Side-chain swaps in a nanobody against a Bacteroides mobilization protein

The target is a mobilization protein from Bacteroides, possibly one domain of it.

Target sequence: MIVEGVTFNEERVRNMKKRDFINTHKNVFFLDRPPEEREKTLSSIYDDIASSGAARQKKDDCIL

Starting nanobody, numbered sequentially along the chain: QVQLVESGGGLVQAGGSLRLSCAASGRDVSDHNNGWFRQAPGKEREFVAVVYSIDGGTDYAHSVKGRFTISRDNAKNTVYLQMNSLKPEDTAVYYCAVAIYNGRGRPGWYWGQGTQVTVSS

In silico complex, binder last:
Amino acid sequence: MIVEGVTFNEERVRNMKKRDFINTHKNVFFLDRPPEEREKTLSSIYDDIASSGAARQKKDDCIL
Amino acid sequence: QVQLVESGGGLVQAGGSLRLSCAASGRDVSDHNNGWFRQAPGKEREFVAVVYSIDGGTDYAHSVKGRFTISRDNAKNTVYLQMNSLKPEDTAVYYCAVAIYNGRGRPGWYWGQGTQVTVSS
């Protein structure tokens, strides 16, 4: 999954608890914005990756 | 105090490879998120790669995914960036960085001095 020029490792993210994902990544990405906005964006990324399981991995359009 | 010393930069032909090293002192690399950033002339510094302390996992800028690999050697307190299939657009000063939390302050990156990578066509 690509967000703002970063390619996230979806398998790794799915193996993390949501809170651990947010806490780890909020100090690395989106540092140009307030912490609450960073957490909201990271929560959305996590949820999108979680919903994209085996069915989404079969689509050829994820190459973008 | 943390000190970061980058090495391994140089001139390489397109399609070639380089391995950058970042020797750290003052803090253990395994206790922090470690990254590489780069800055081309006339551009802002951009994210390249990160390795996380929590699980050793990695993330990459889309432009380098599949070509670059970040790693670390905790015994040597050193972070690496293996750069393969280099392109002229990879030409930049590459900075090693460590994420430092200062208690109640904002998280931020502490930077090394940088090492020049030049990729000729």
């Amino acid at each position: 999954m690509i967000v703002e020029g970063v390619t996230f490792n979806e398998e790794r993210v799915r193996n993390m608890k949501k809170r651990d994902f947010i806490n780890t990544h909020k100090n690395v990405f989106f540092l140009d914005r307030p912490p609450e906005e960073r957490e909201k964006t990271l929560s959305s990324i996590y949820d999108d990756i979680a919903s994209s399981g085996a069915a989404r991995q079969k689509k050829d359009d994820c190459i973008l | 105090q943390v000190q970061l010393v980058e090495s391994g930069g140089g001139l390489v032909q397109a399609g070639g490879s380089l391995r950058l090293s970042c020797a750290a002192s003052g803090r253990d690399v395994s206790d922090h998120n470690n990254g590489w950033f780069r800055q081309a002339p006339g551009k802002e510094r951009e994210f390249v790669a990160v390795v996380y302390s929590i699980d050793g996992g990695t993330d990459y800028a889309h432009s380098v995914k599949g070509r670059f690999t970040i790693s670390r050697d905790n015994a040597k307190n050193t972070v690496y960036l293996q750069m393969n299939s280099l392109k002229p657009e990879d030409t930049a000063v590459y900075y090693c960085a460590v994420a430092i939390y200062n208690g109640r302050g904002r998280p931020g990156w502490y930077w090394g001095q940088g090492t020049q990578v030049t990729v000729s066509s």

Every structure and binding effect here is predicted by computer rather than measured.

The first variant combines Y52F and D59Y in CDR2, and predicted affinity rises. Asp59 has a salt bridge to the target's Arg12 and hydrogen bonds to its His25 and Asn9 backbone. Tyr59 instead hydrogen-bonds to Arg12 and His25 while packing against both and against target Phe8, Asn9 and Phe29. Phe52 gives up Tyr52's bond to His25 but stays against target Arg12, His25 and Val28. Broader packing plausibly repays the lost salt bridge, though the swaps are not separated here. This variant becomes the reference, the best design so far, on which new swaps are made.

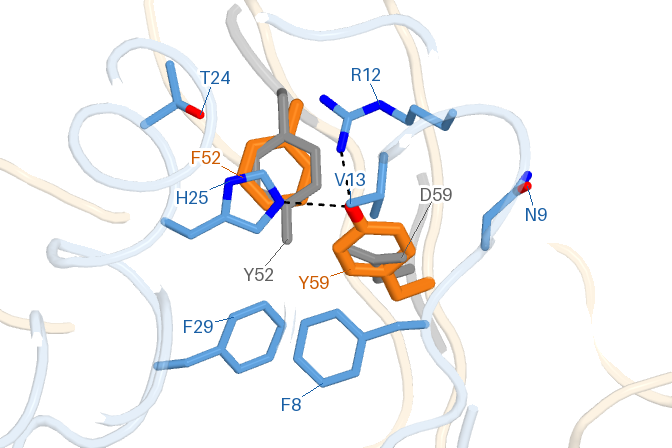
D59Y and Y52F near target Phe8, Arg12, His25 and Phe29, with old side chains gray, new ones orange and target residues blue. Each close-up shows one of several predicted models, with close polar atoms joined by dashes; only those that persist from model to model count as bonds in the text.

With Y101L in CDR3, computed binding goes up. Tyr101 has no steady contact in the reference, whereas leucine rests against target Asn27, perhaps because the smaller side chain fits there more easily. Leu101 is kept.

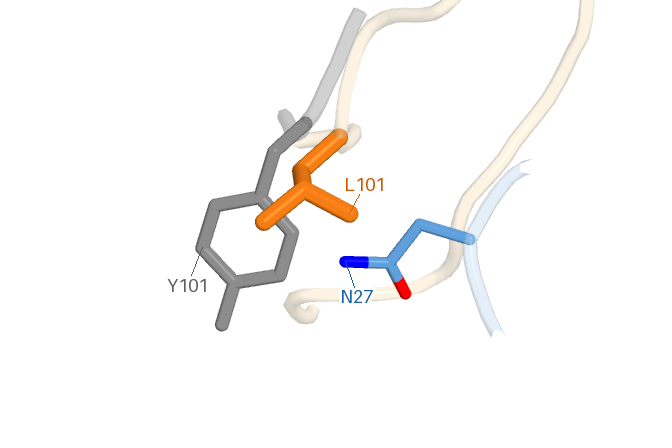
Y101L beside target Asn27.

Pairing I54P with Y59F makes predicted affinity fall sharply, and no reliable complex emerges. Phenylalanine lacks the hydroxyl that lets Tyr59 bond to target Arg12 and His25. Proline replaces an isoleucine lying on target Thr24 and could distort CDR2. Either swap may be responsible.

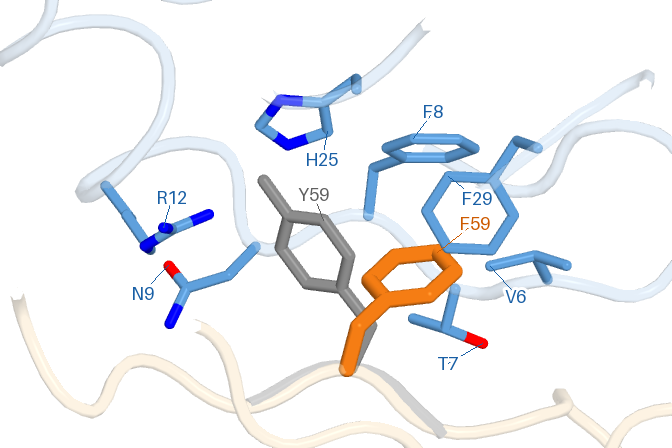
Y59F among target Phe8, Arg12, His25 and Phe29.

N33R with I54V is strongly disfavored by the calculation, which cannot place the nanobody with confidence. Asn33 in CDR1 normally sits on target Val28, where a long, charged arginine may be hard to accommodate. Valine also shortens the side chain reaching target Thr24.

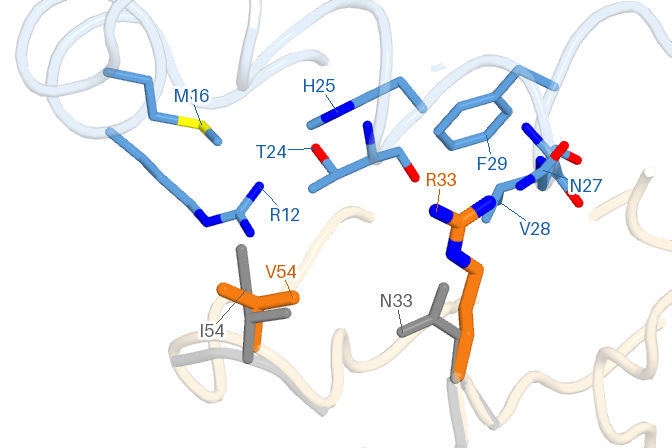
N33R and I54V with target Thr24, Asn27 and Val28.

The triple swap F52H, D55Q and Y59S comes out far behind in the prediction, with no dependable pose. All three positions contact target Arg12 in the reference. Glutamine cannot keep Asp55's salt bridge, serine has little of tyrosine's packing surface, and histidine is more polar than phenylalanine.

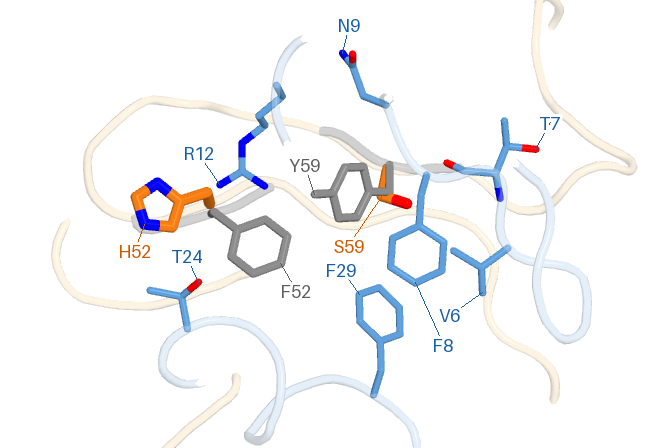
Y59S and F52H near target Phe8, Arg12 and Phe29.

When F52Y alone restores the original tyrosine, predicted affinity decreases steeply. Both rings pack against target Arg12, His25 and Val28, so the contacts do not explain the loss. Tyr52 does not regain its initial hydrogen bond to His25, however. Possibly its hydroxyl is left without a partner once Tyr59 is present.

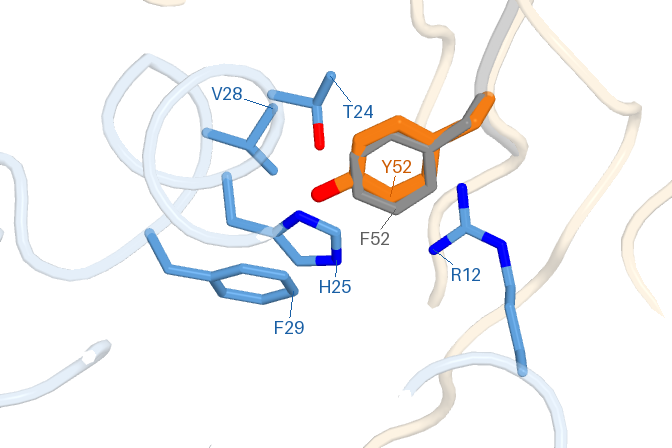
F52Y against target Arg12, His25 and Val28.

H32D in CDR1 and G103R in CDR3 together come out ahead in the prediction. Neither position touches the target steadily before or after, so the contacts offer no reason for the gain. Both swaps join the reference.

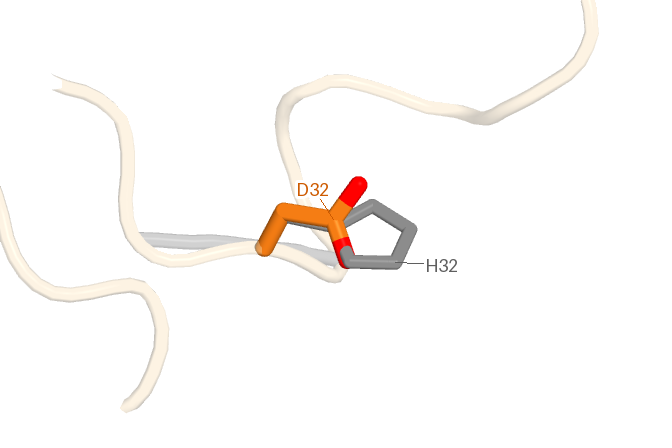
H32D, with no target residue near enough to draw.

Computed binding goes far down with Y59L and L101M. Leu59 packs against target Val6, Phe8 and Phe29 but loses Asn9, Arg12 and His25, including both hydrogen bonds. Met101 keeps leucine's contact with target Asn27. Position 59 is therefore the likelier cause, with leucine serving only the hydrophobic half of a mixed site.

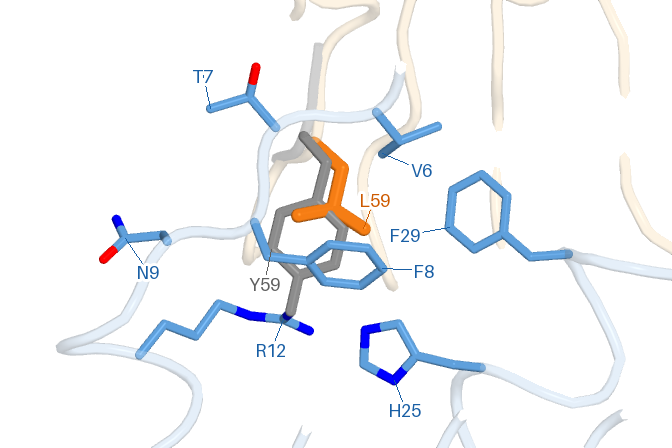
Y59L amid target Val6, Phe8, Arg12, His25 and Phe29.

D55T plus Y59F brings a large fall in predicted affinity and leaves the binding mode uncertain. A ring remains at 59, but the carboxylate and hydroxyl that engage target Arg12 are both gone. Packing alone seems insufficient around this arginine.

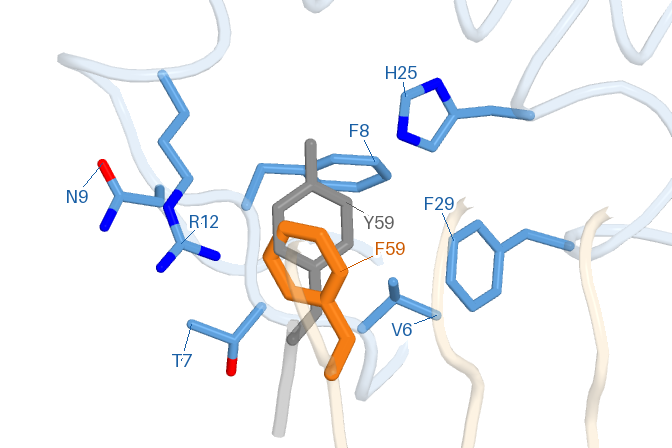
Y59F with target Phe8, Asn9, Arg12 and His25.

A variant carrying F52Y, Y59D and N102D is disfavored by the calculation. The original CDR2 pair recovers Tyr52's bond to target His25 and Asp59's links to target Arg12 and the Asn9 backbone. Packing at 59, though, shrinks to target Phe8, and Asp102 makes no steady contact. The setback is milder than for F52Y alone, which suggests that the cost of Tyr52 depends on its neighbor at 59.

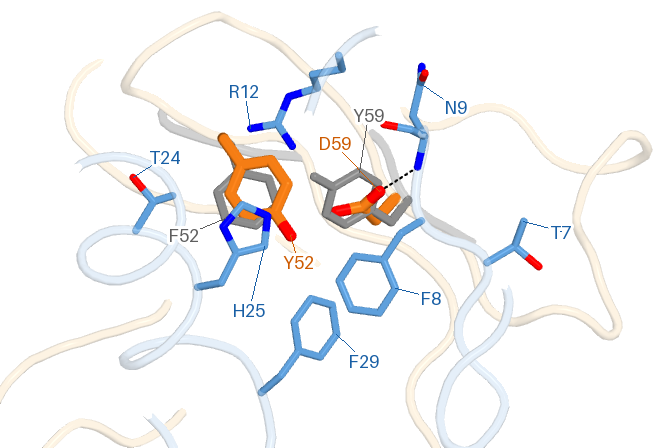
Y59D and F52Y near target Asn9, Arg12, Thr24 and His25.

With G57Q, Y59V and P107Y, predicted affinity decreases greatly and no trustworthy pose results. Valine cannot reproduce Tyr59's reach or hydrogen bonds. The other swaps add bulk where Gly57 grazes target Arg12 and where Pro107 lies against target Asn27 and Leu31, so any of them could contribute.

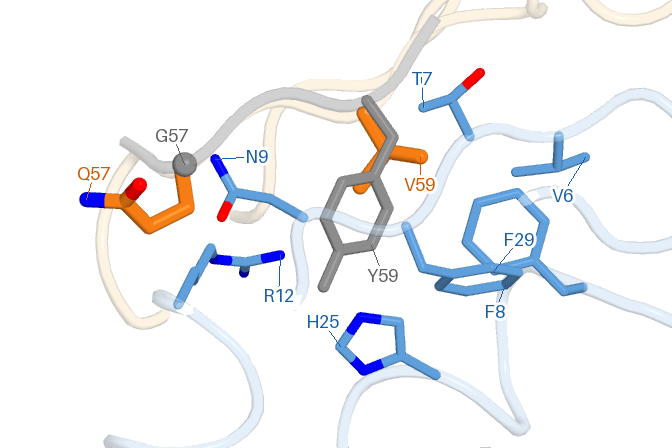
Y59V and G57Q beside target Phe8, Arg12 and His25.

Combining D55H, Y59K and L101Y puts the design far behind in the prediction, and the nanobody docks differently. His55 has no steady contact, and Tyr101 lies on target Phe29 instead of Asn27. Lys59 now forms a salt bridge with the target's Glu4, touches its Asp32 and sits near its like-charged Arg33. Losing an acid and adding a lysine probably makes CDR2 a poor match for target Arg12.

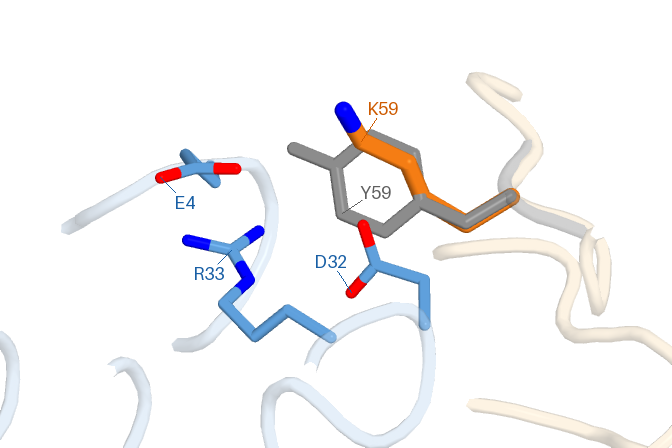
Y59K with target Glu4, Asp32 and Arg33.

Computed binding goes down with A99L and L101F in CDR3. Ala99 only brushes target Asn27, while Leu99 packs against Asn27 and Val28, and Phe101 stays on Asn27. Meanwhile the nanobody's Asn33 loses target Val28 and its Pro107 loses target Leu31. The added bulk appears to displace existing contacts.

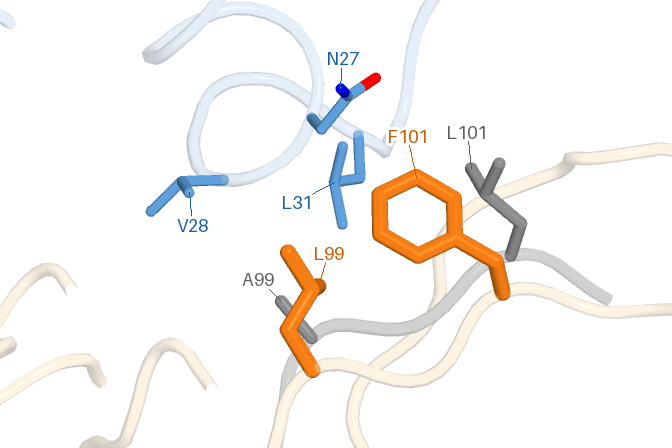
A99L and L101F by target Asn27, Val28 and Leu31.

For I54Y with L101S, predicted affinity falls. Ile54 by now only skims target Arg12 and Thr24, and tyrosine makes fuller contact with target Met16 and Thr24. Serine, however, hardly reaches target Asn27. The loss of leucine's packing may outweigh whatever the new ring offers.

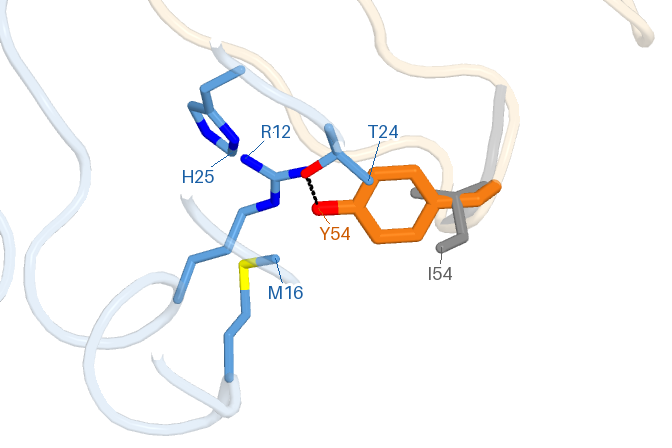
I54Y near target Arg12, Met16 and Thr24.

The calculation strongly disfavors F52Y with W109Y. Tyr109 keeps tryptophan's hydrogen bond to the target's Val28 backbone but packs against its Leu31 instead of Val28. Tyr52 has the same contacts as Phe52. Since F52Y is already costly alone, this says little about position 109.

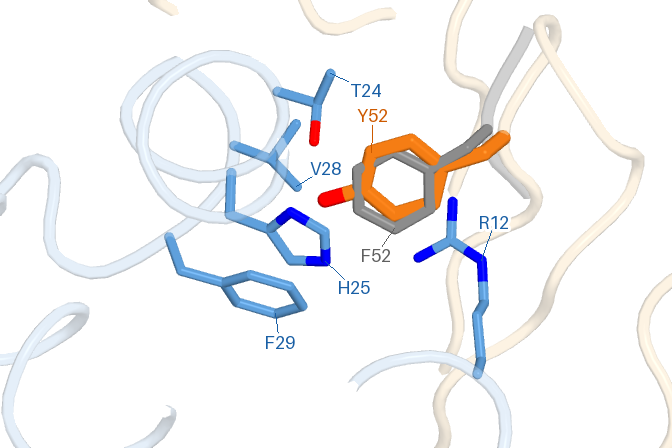
F52Y with target Arg12, His25, Val28 and Phe29.

Two prolines, D55P and L101P, send computed binding far down, with no convincing complex. They replace the salt-bridge partner of target Arg12 and the leucine on target Asn27, and they may also force both loops out of shape.

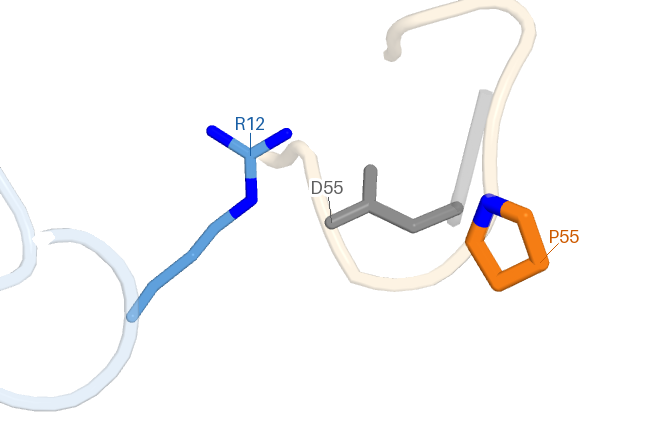
D55P beside target Arg12.

Predicted affinity increases with N34M, N102D and R104Y. None of these positions has a steady target contact before or after, and Trp109 even loses its bond to the target's Val28 backbone. An indirect effect on CDR1 or CDR3 is possible, but the contacts leave the gain unexplained. All three swaps enter the reference.

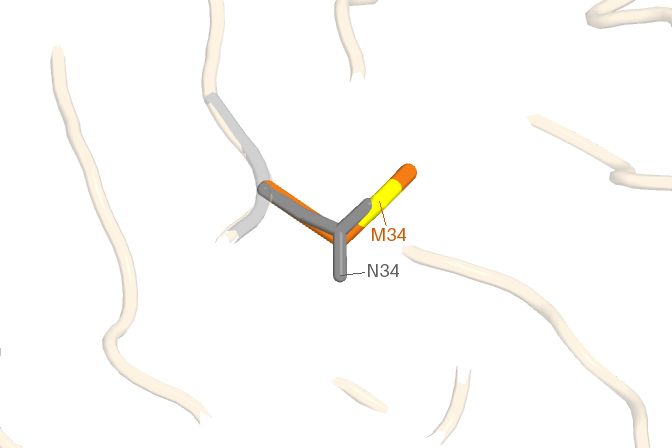
N34M, with no target residue within drawing range.

The single swap L101Y comes out far behind in the prediction and yields no reliable pose. This supports leucine as the better fit against target Asn27. Tyr101 does allow a pose in the earliest designs, so the size of the penalty probably depends on the surrounding swaps.

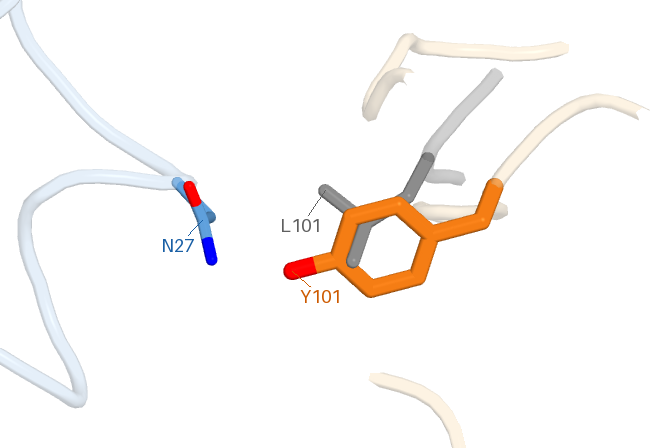
L101Y next to target Asn27.

The best design overall is the reference completed by N34M, N102D and R104Y, which also carries H32D, Y52F, D59Y, Y101L and G103R. Its predicted affinity is far above that of the start, and its interface is modelled with confidence.

Final sequence: QVQLVESGGGLVQAGGSLRLSCAASGRDVSDDNMGWFRQAPGKEREFVAVVFSIDGGTYYAHSVKGRFTISRDNAKNTVYLQMNSLKPEDTAVYYCAVAILDRYGRPGWYWGQGTQVTVSS

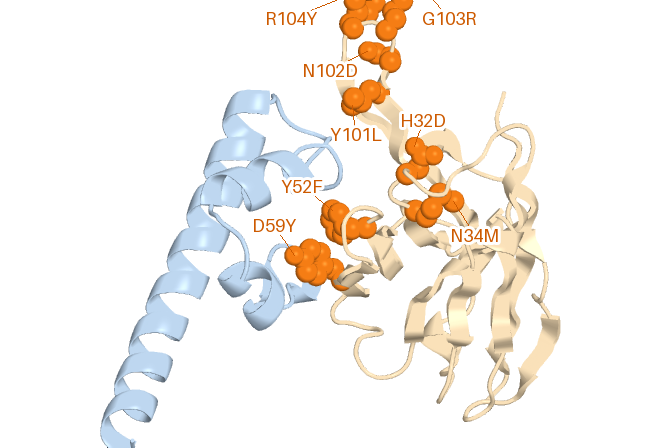
The final complex, with the target pale blue, the nanobody pale orange and side chains that differ from the start as orange spheres.

Against this target, the predictions favor a CDR2 that combines aromatic packing with well-placed polar groups. Tyr59 covers target Phe8 and Phe29 while hydrogen-bonding to Arg12 and His25. Beside it, position 52 does better as phenylalanine than as tyrosine, and Asp55 supplies a negative charge for target Arg12. Every variant replacing Tyr59 or Asp55 loses ground, although each includes other swaps.

Around target Asn27 and Val28, the predictions favor a medium-sized aliphatic side chain, Leu101, supported by the nanobody's Asn33, Pro107 and Trp109. The unvaried framework also carries part of the interface: Phe47 packs against target Val6 and Phe29, Lys65 rests on target Thr7, and Tyr60 and His62 make backbone hydrogen bonds to target Thr7 and Gly5.

The clearest things to avoid in this background are tyrosine at 52 and at 101. Combined swaps also argue, less directly, against new prolines in the contacting loops, positive charge at 33 or 59, and extra bulk at 99 and 101 together. Loop positions without steady target contacts are worth varying, since two of the predicted gains arise there.